Researcher: What surface of the target does this binder cover?

Modeller: A patch of strands, adjoining loops and a helix, displaying a tryptophan, two tyrosines and several leucines, with charged residues alongside. It belongs to the photolyase/cryptochrome alpha/beta domain of Cryptochrome DASH from Vibrio parahaemolyticus serotype O3:K6. All structures and binding outcomes here are computed predictions, not measurements.

Researcher: The target sequence is: KIGLYWFTFDLRLHDNSLLVDASSFLDELVCLYCRPSVTPFLHHFAQEVTLGRARQKFIDASLCELNDALGQLGQRLWTLDLPPYQALKYAIQYLSVTHLYSDAMAGSDEQSILHKLQDEYPHLVIVQHSVRSL

The starting minibinder, 91 residues long, is: PRERLERRYALLELFFAMLSYPELVAYIKAQAAKAPGGRLSSEEAKRIVKDPEFKSLLDESLKRRGFPEIRALLSVDSLANILARAAAILQ

Here is the predicted structure of the unmutated complex.
Amino acid sequence: KIGLYWFTFDLRLHDNSLLVDASSFLDELVCLYCRPSVTPFLHHFAQEVTLGRARQKFIDASLCELNDALGQLGQRLWTLDLPPYQALKYAIQYLSVTHLYSDAMAGSDEQSILHKLQDEYPHLVIVQHSVRSL
Amino acid sequence: PRERLERRYALLELFFAMLSYPELVAYIKAQAAKAPGGRLSSEEAKRIVKDPEFKSLLDESLKRRGFPEIRALLSVDSLANILARAAAILQ
């Protein structure tokens, strides 16, 4: 059994028990972050002076902290500069992923990607972190 | 045990490098399109990984990812295997 853990916008390690349990259950676990691909026009505006650069620095720092936290658990963070749907499909196919883990929020674009992947890979087990406060 | 883990990570990094650089993706697709059924044979993959253009594109992708020396650490057979798998996935 091969796991793929997809980190989205919340780049903190919320639940070590989930990763520990997954590592015990799975033969291999790969932790993946996809650098979002923005449209050429949105990318241009996001690169305007301070906003785009400040957000990028925050994301990079958060990825370093996440990678360090994962390293303490015997894992590492993998990154791909590809749109998430495409990156996930490539990883699923190459690794023969059986379990996809995500903490994507309901109603998000990420949730739509998970639904599409479930349709395309009917045997893929999608495990979502369900911790939502009301 | 550390060396086996590092080799596994190097192979995955190699795969991701082949998919992350658009010029390399285009090169791989073009090679696969010339092959019967869009699948590279072992012999074709071994020839391609020795091609200077392939090496240059892969090294550039690896450099962008922070791992400029990974290609040199891997055998022709390992590189060819990963290339063949990437080509099949990119179809």

How do they meet?

Modeller: Binder helix 1 lays Y9, L12, E13 and F16 against target W78, and E13 forms a salt bridge with target R76. Binder F15 and L19, together with I82, R85, I89 and L90 from helix 6, cover target Y90 and Y94. From helix 4, R65 hydrogen bonds to the backbone of target T79.

Researcher: Take that as the working design, the best so far, against which each variant is compared. What does F15E+I82Y do?

Modeller: It is predicted to weaken binding greatly. Binder F15 normally rests on target Y90 and Y94, and I82 on Y94, but the variant has no reliable placement. Putting a charge against aromatic rings may be costly, though the bulkier tyrosine could also contribute.

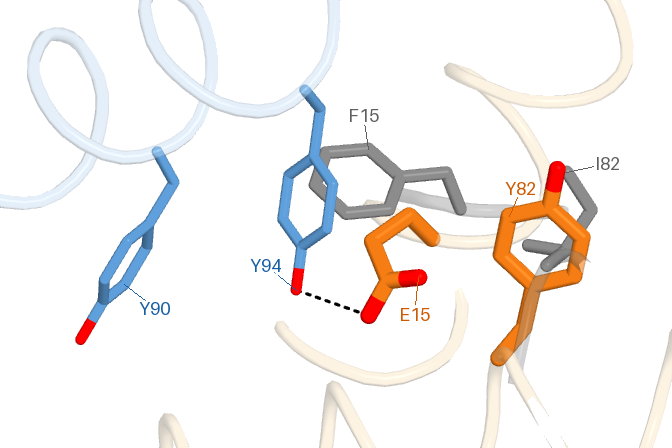
Binder edits F15E+I82Y beside target Y90 and Y94, with old side chains gray, new ones orange and target residues blue. Dashes in these pictures mark polar contacts in a single prediction; only those that persist from model to model count as bonds in the text.

Researcher: And L12V+R85V?

Modeller: Predicted binding is much weaker. Binder L12 reaches target V30, W78 and Y94, whereas the shorter valine keeps only W78. V85 still meets target Y94 but loses arginine's hydrogen bond to its backbone. New hydrogen bonds form elsewhere, while the salt bridge to target R76 and some helix 6 packing disappear. Neither edit can be blamed alone.

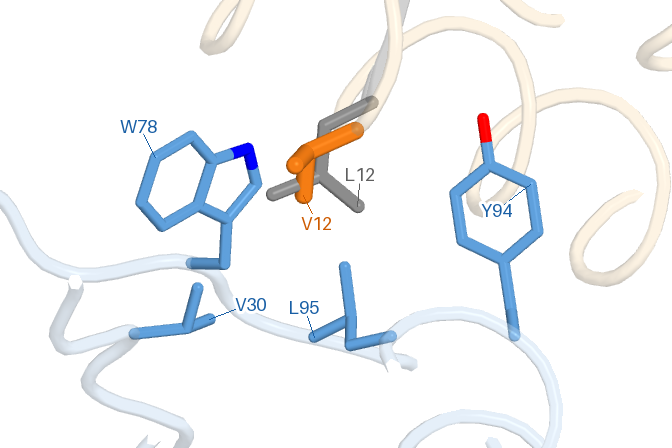
Binder L12V among target V30, W78, Y94 and L95.

Researcher: What about S20A by itself?

Modeller: That is predicted to weaken binding sharply. This helix 1 serine only grazes target L80, and alanine makes no lasting contact. Packing shifts elsewhere, with losses at binder Y9, I82 and I89 and gains at L12 and F67, but the contacts do not readily explain so large a drop.

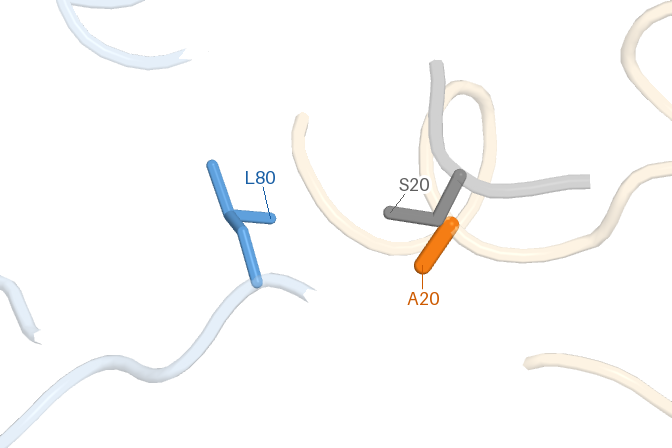
Binder S20A near target L80.

Researcher: How does Y9Q+L12I+R65Q fare?

Modeller: Binding is expected to weaken greatly. The edits alter two residues lying on target W78 and the arginine bonded to target T79. With no trustworthy bound structure, their effects cannot be separated.

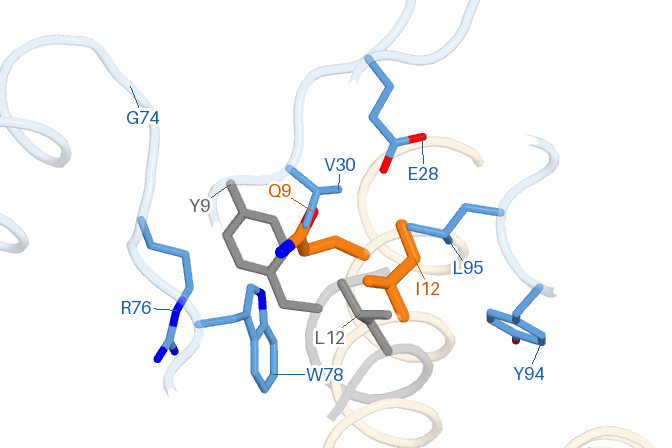
Binder Y9Q+L12I with target residues including R76, W78 and Y94.

Researcher: And R8N+Y9I+F15M?

Modeller: These helix 1 edits are also predicted to weaken binding severely. Binder R8 only brushes target E28, but Y9 covers target R76 and W78, and F15 the two tyrosines. Losing both rings may remove useful flat surfaces, though the variant's position is too uncertain to tell.

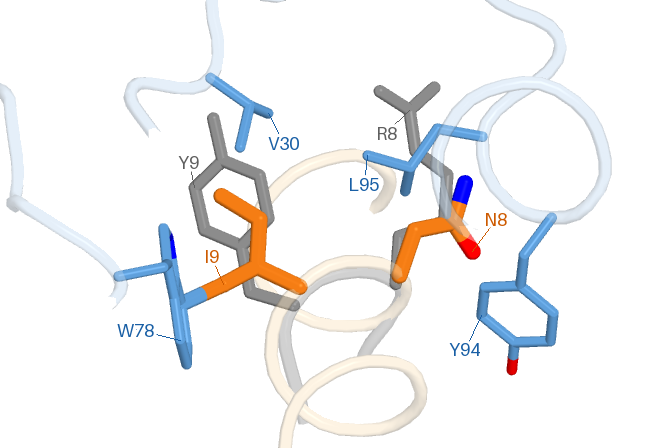
Binder R8N+Y9I near target V30, W78, Y94 and L95, with the old binder laid onto the new pose.

Researcher: What happens with L12I+S20A+F67Q?

Modeller: It is predicted to strengthen binding slightly, and becomes the working design. Binder I12 keeps target W78 and trades V30 and Y94 for L95. A20 and the loop residue Q67 remain marginal, near target L80 and R76 respectively. Binder L11 gains a backbone hydrogen bond to target Y94, while E13 loses its salt bridge. Since S20A alone fares badly, its effect apparently depends on the accompanying edits.

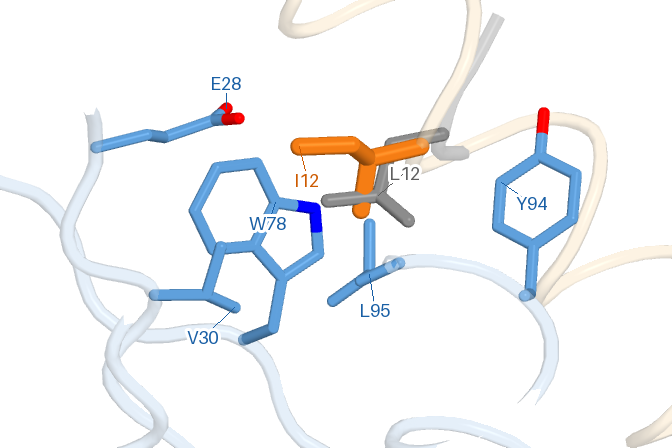
Binder L12I among target E28, V30, W78, Y94 and L95.

Researcher: From there, what does I82Q+R85L do?

Modeller: Modelled binding weakens greatly. In the working design, I82 skims target Y94, while R85 lies against it and bonds to its backbone. Leucine's side chain cannot make that bond, but without a dependable pose the cause stays open.

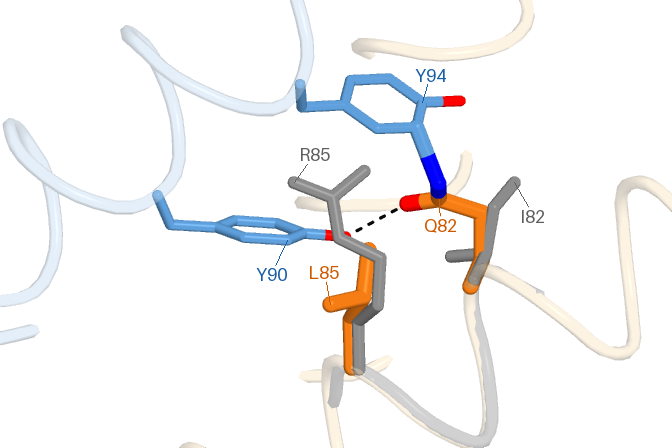
Binder I82Q+R85L near target Y90 and Y94, with the old binder superimposed on the new pose.

Researcher: And L11E+E13D?

Modeller: The pair is predicted to strengthen binding, and both edits are carried forward. Binder E13 has only a glancing contact with target W78, whereas D13 hydrogen bonds to it and restores the salt bridge with target R76. Nearby in helix 1, E11 loses the backbone bond to target Y94 and hardly meets it. The shorter acid plausibly positions its carboxylate well for both partners, although its contribution is not isolated.

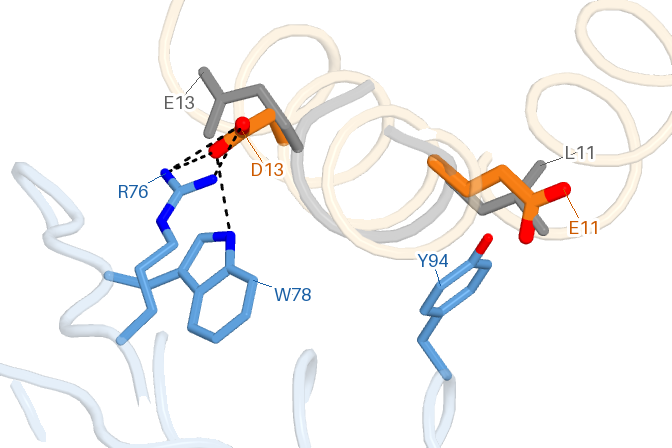
Binder L11E+E13D with target R76, W78 and Y94.

Researcher: What comes of F15Y+R85V?

Modeller: Predicted binding is about the same, so the working design stays. Binder Y15 preserves the packing on target Y90 and Y94 and adds a hydrogen bond to the Y90 backbone. V85 keeps touching Y94 but gives up the bond there. These changes may offset each other, or both may matter little.

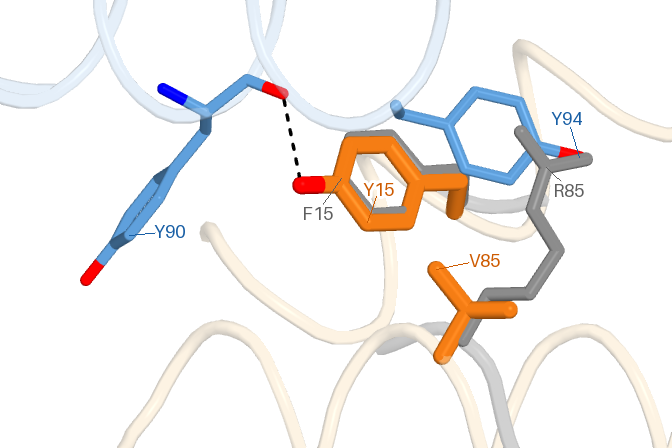
Binder F15Y+R85V against target Y90 and Y94.

Researcher: How about F16M+I89Y?

Modeller: It is predicted to weaken binding drastically. Binder F16 nestles among target L32, W78, L80 and A91, and I89 against Y90, Q93 and Y94. No convincing complex emerges for the variant. Flexible methionine may replace the ring poorly, or tyrosine may crowd the target helix.

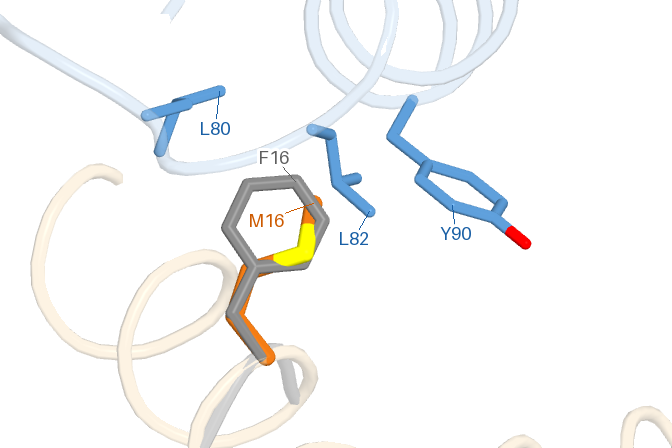
Binder F16M near target L80, L82 and Y90, with the old binder overlaid on the new pose.

Researcher: And Y9F?

Modeller: It leaves predicted binding essentially unchanged and is not kept. Either ring lies on target R76 and W78, suggesting that the hydroxyl adds little.

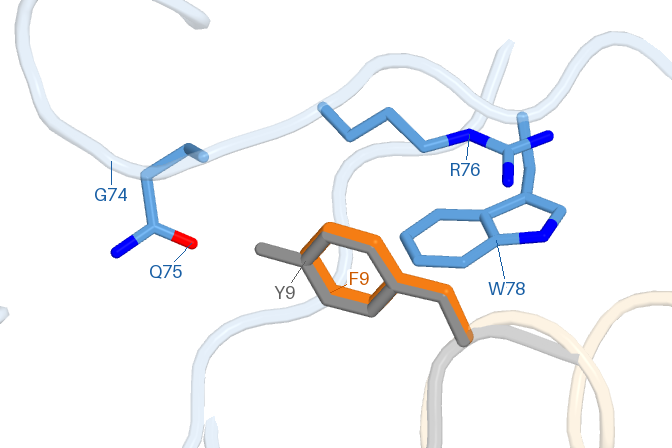
Binder Y9F beside target G74, Q75, R76 and W78.

Researcher: What does L19V do?

Modeller: It is predicted to strengthen binding slightly and joins the working design. Both side chains reach target Y90 from helix 1. The compact valine may fit a little more comfortably, but the contacts show no clear reason.

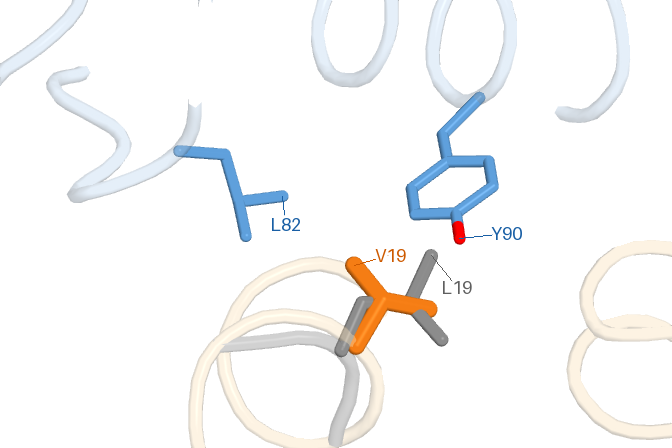
Binder L19V near target L82 and Y90.

Researcher: And E53K+K63R+R65M?

Modeller: No appreciable change in binding is predicted, and these helix 4 edits are left out. Positions 53 and 63 make no stable target contact before or after. M65 loses the bond to target T79, while binder A20 gains packing against target L82. That bond seems dispensable here.

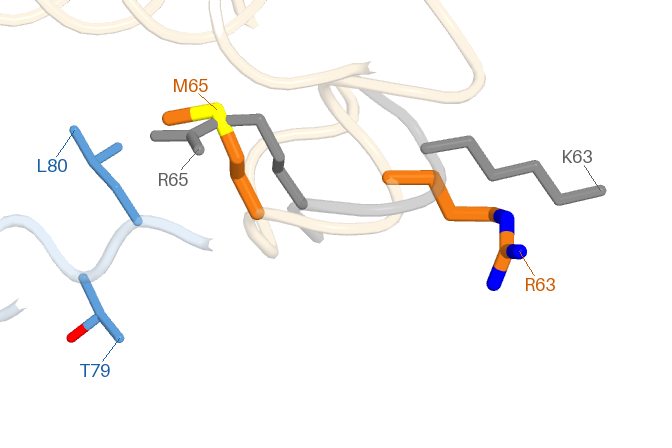
Binder K63R+R65M with target T79 and L80.

Researcher: What about Q31R+I82V?

Modeller: Computed binding holds level, so neither is adopted. Position 31, in helix 2, stays out of the interface, and V82 meets target Y94 as isoleucine does. A smaller hydrophobic group appears sufficient there.

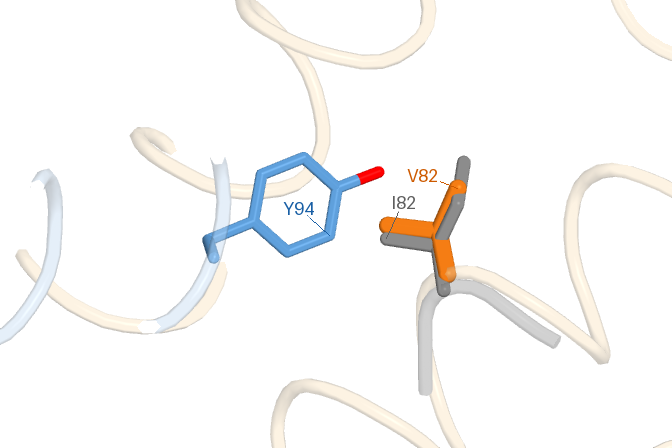
Binder I82V against target Y94.

Researcher: How does Y9F behave with V19 in place?

Modeller: Again, predicted binding hardly moves, and Y9 stays. Phenylalanine keeps target R76 and W78 and also reaches Q75, without evident benefit.

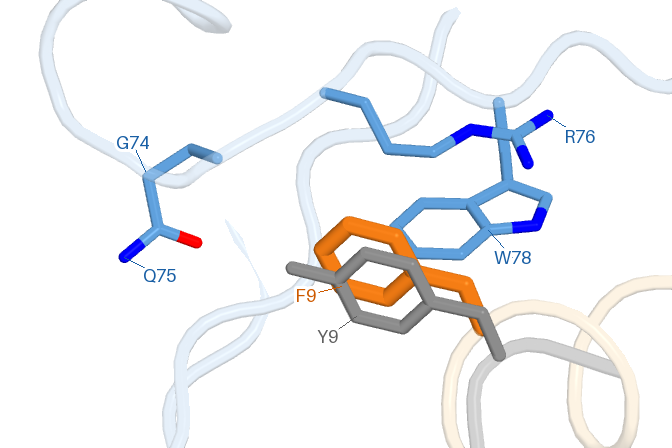
Binder Y9F with target G74, Q75, R76 and W78.

Researcher: And D13F+F15L+V19Y?

Modeller: Together they are predicted to weaken binding greatly. Phenylalanine cannot reproduce D13's polar bonds to target R76 and W78, leucine removes the ring facing target Y90 and Y94, and tyrosine adds bulk where V19 meets Y90. Any of these could matter, and the variant cannot be placed reliably.

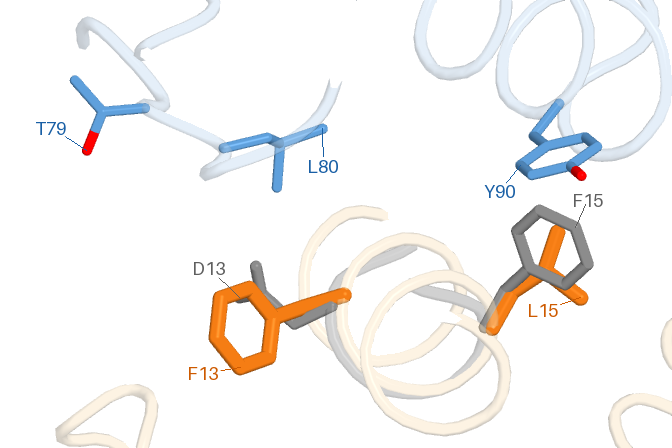
Binder D13F+F15L near target T79, L80 and Y90, with the old binder laid over the new pose.

Researcher: What does Y9N+A20S give?

Modeller: Roughly the same predicted binding, so the working design stands. Binder N9 retains target W78 but loses R76. S20 settles against target L82, where alanine only skirts L80, D81 and L82. Position 9 apparently needs no ring in this setting.

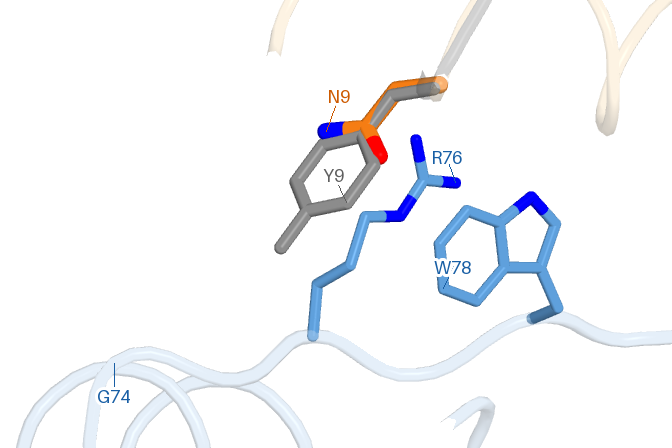
Binder Y9N beside target G74, R76 and W78.

Researcher: And Y9R+Y21H+R85Q?

Modeller: Binding is expected to stay similar, and the edits are not retained. Binder R9 preserves packing on target R76 and W78 and adds a hydrogen bond to the G74 backbone. Loop position 21 stays unengaged. Q85 keeps contact with target Y94 but loses the backbone bond.

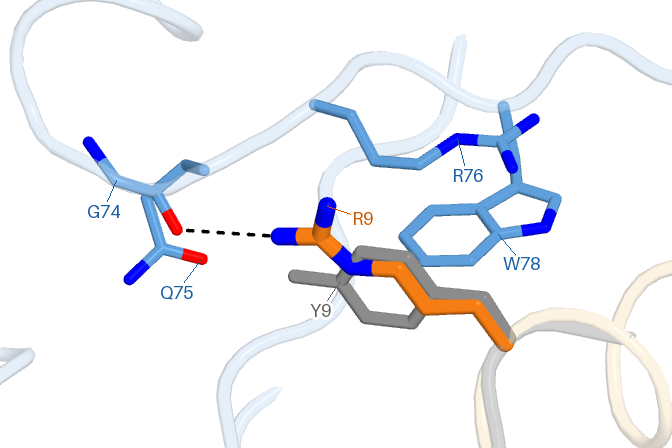
Binder Y9R among target G74, Q75, R76 and W78.

Researcher: How about R65S+L79W+R85K?

Modeller: It makes little difference to predicted binding and is not taken up. The bonds to the target T79 and Y94 backbones vanish, although K85 still leans on Y94. Binder position 79, in helix 6, has no steady contact either way. Binder Y9 gains a bond to the target G74 backbone and A20 packs against target L82, which may compensate.

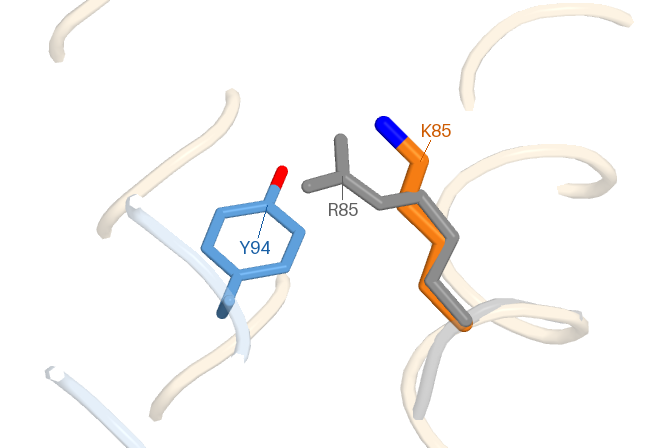
Binder R85K against target Y94.

Researcher: Which design ranks highest overall?

Modeller: The one carrying L11E+L12I+E13D+L19V+S20A+F67Q, which is predicted to bind far more strongly than the start, with a confidently modelled interface. Its sequence is: PRERLERRYAEIDLFFAMVAYPELVAYIKAQAAKAPGGRLSSEEAKRIVKDPEFKSLLDESLKRRGQPEIRALLSVDSLANILARAAAILQ

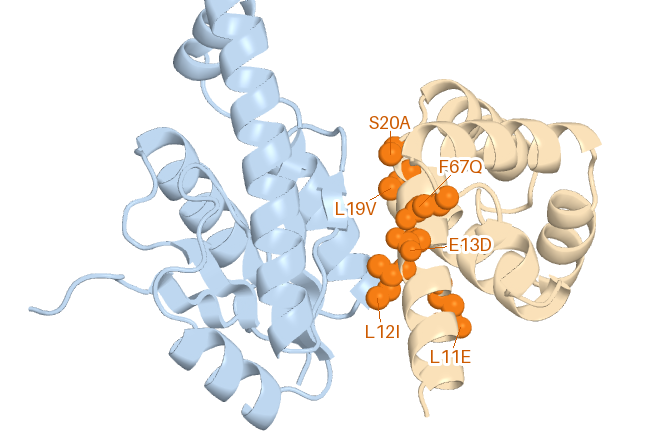
The whole final complex, with the target pale blue, the binder pale orange and side chains that differ from the start as orange spheres.

Researcher: So what does this target want from a binder?

Modeller: The predictions favor hydrophobic cover over target W78, Y90 and Y94. Binder helix 1 supplies I12 and F16 around the tryptophan, a phenylalanine or tyrosine at 15 against the tyrosines, and a compact valine at 19. Helix 6 completes the cover with I89, L90 and isoleucine or valine at 82. At the polar edge, the best design pairs D13 with target R76 and W78, and R8 with target E28.

Binder positions 9, 65 and 85 accept several side chains in designs that already carry I12 and D13, so their individual contacts look negotiable. The predictions disfavor combinations that remove the ring at 15 or 16, replace the acid at 13 with a hydrophobic ring, or put tyrosine at 19, 82 or 89, as well as those with valine at 12 or glutamine at 82. Those warnings come from grouped edits, so they apply most firmly to the combinations themselves.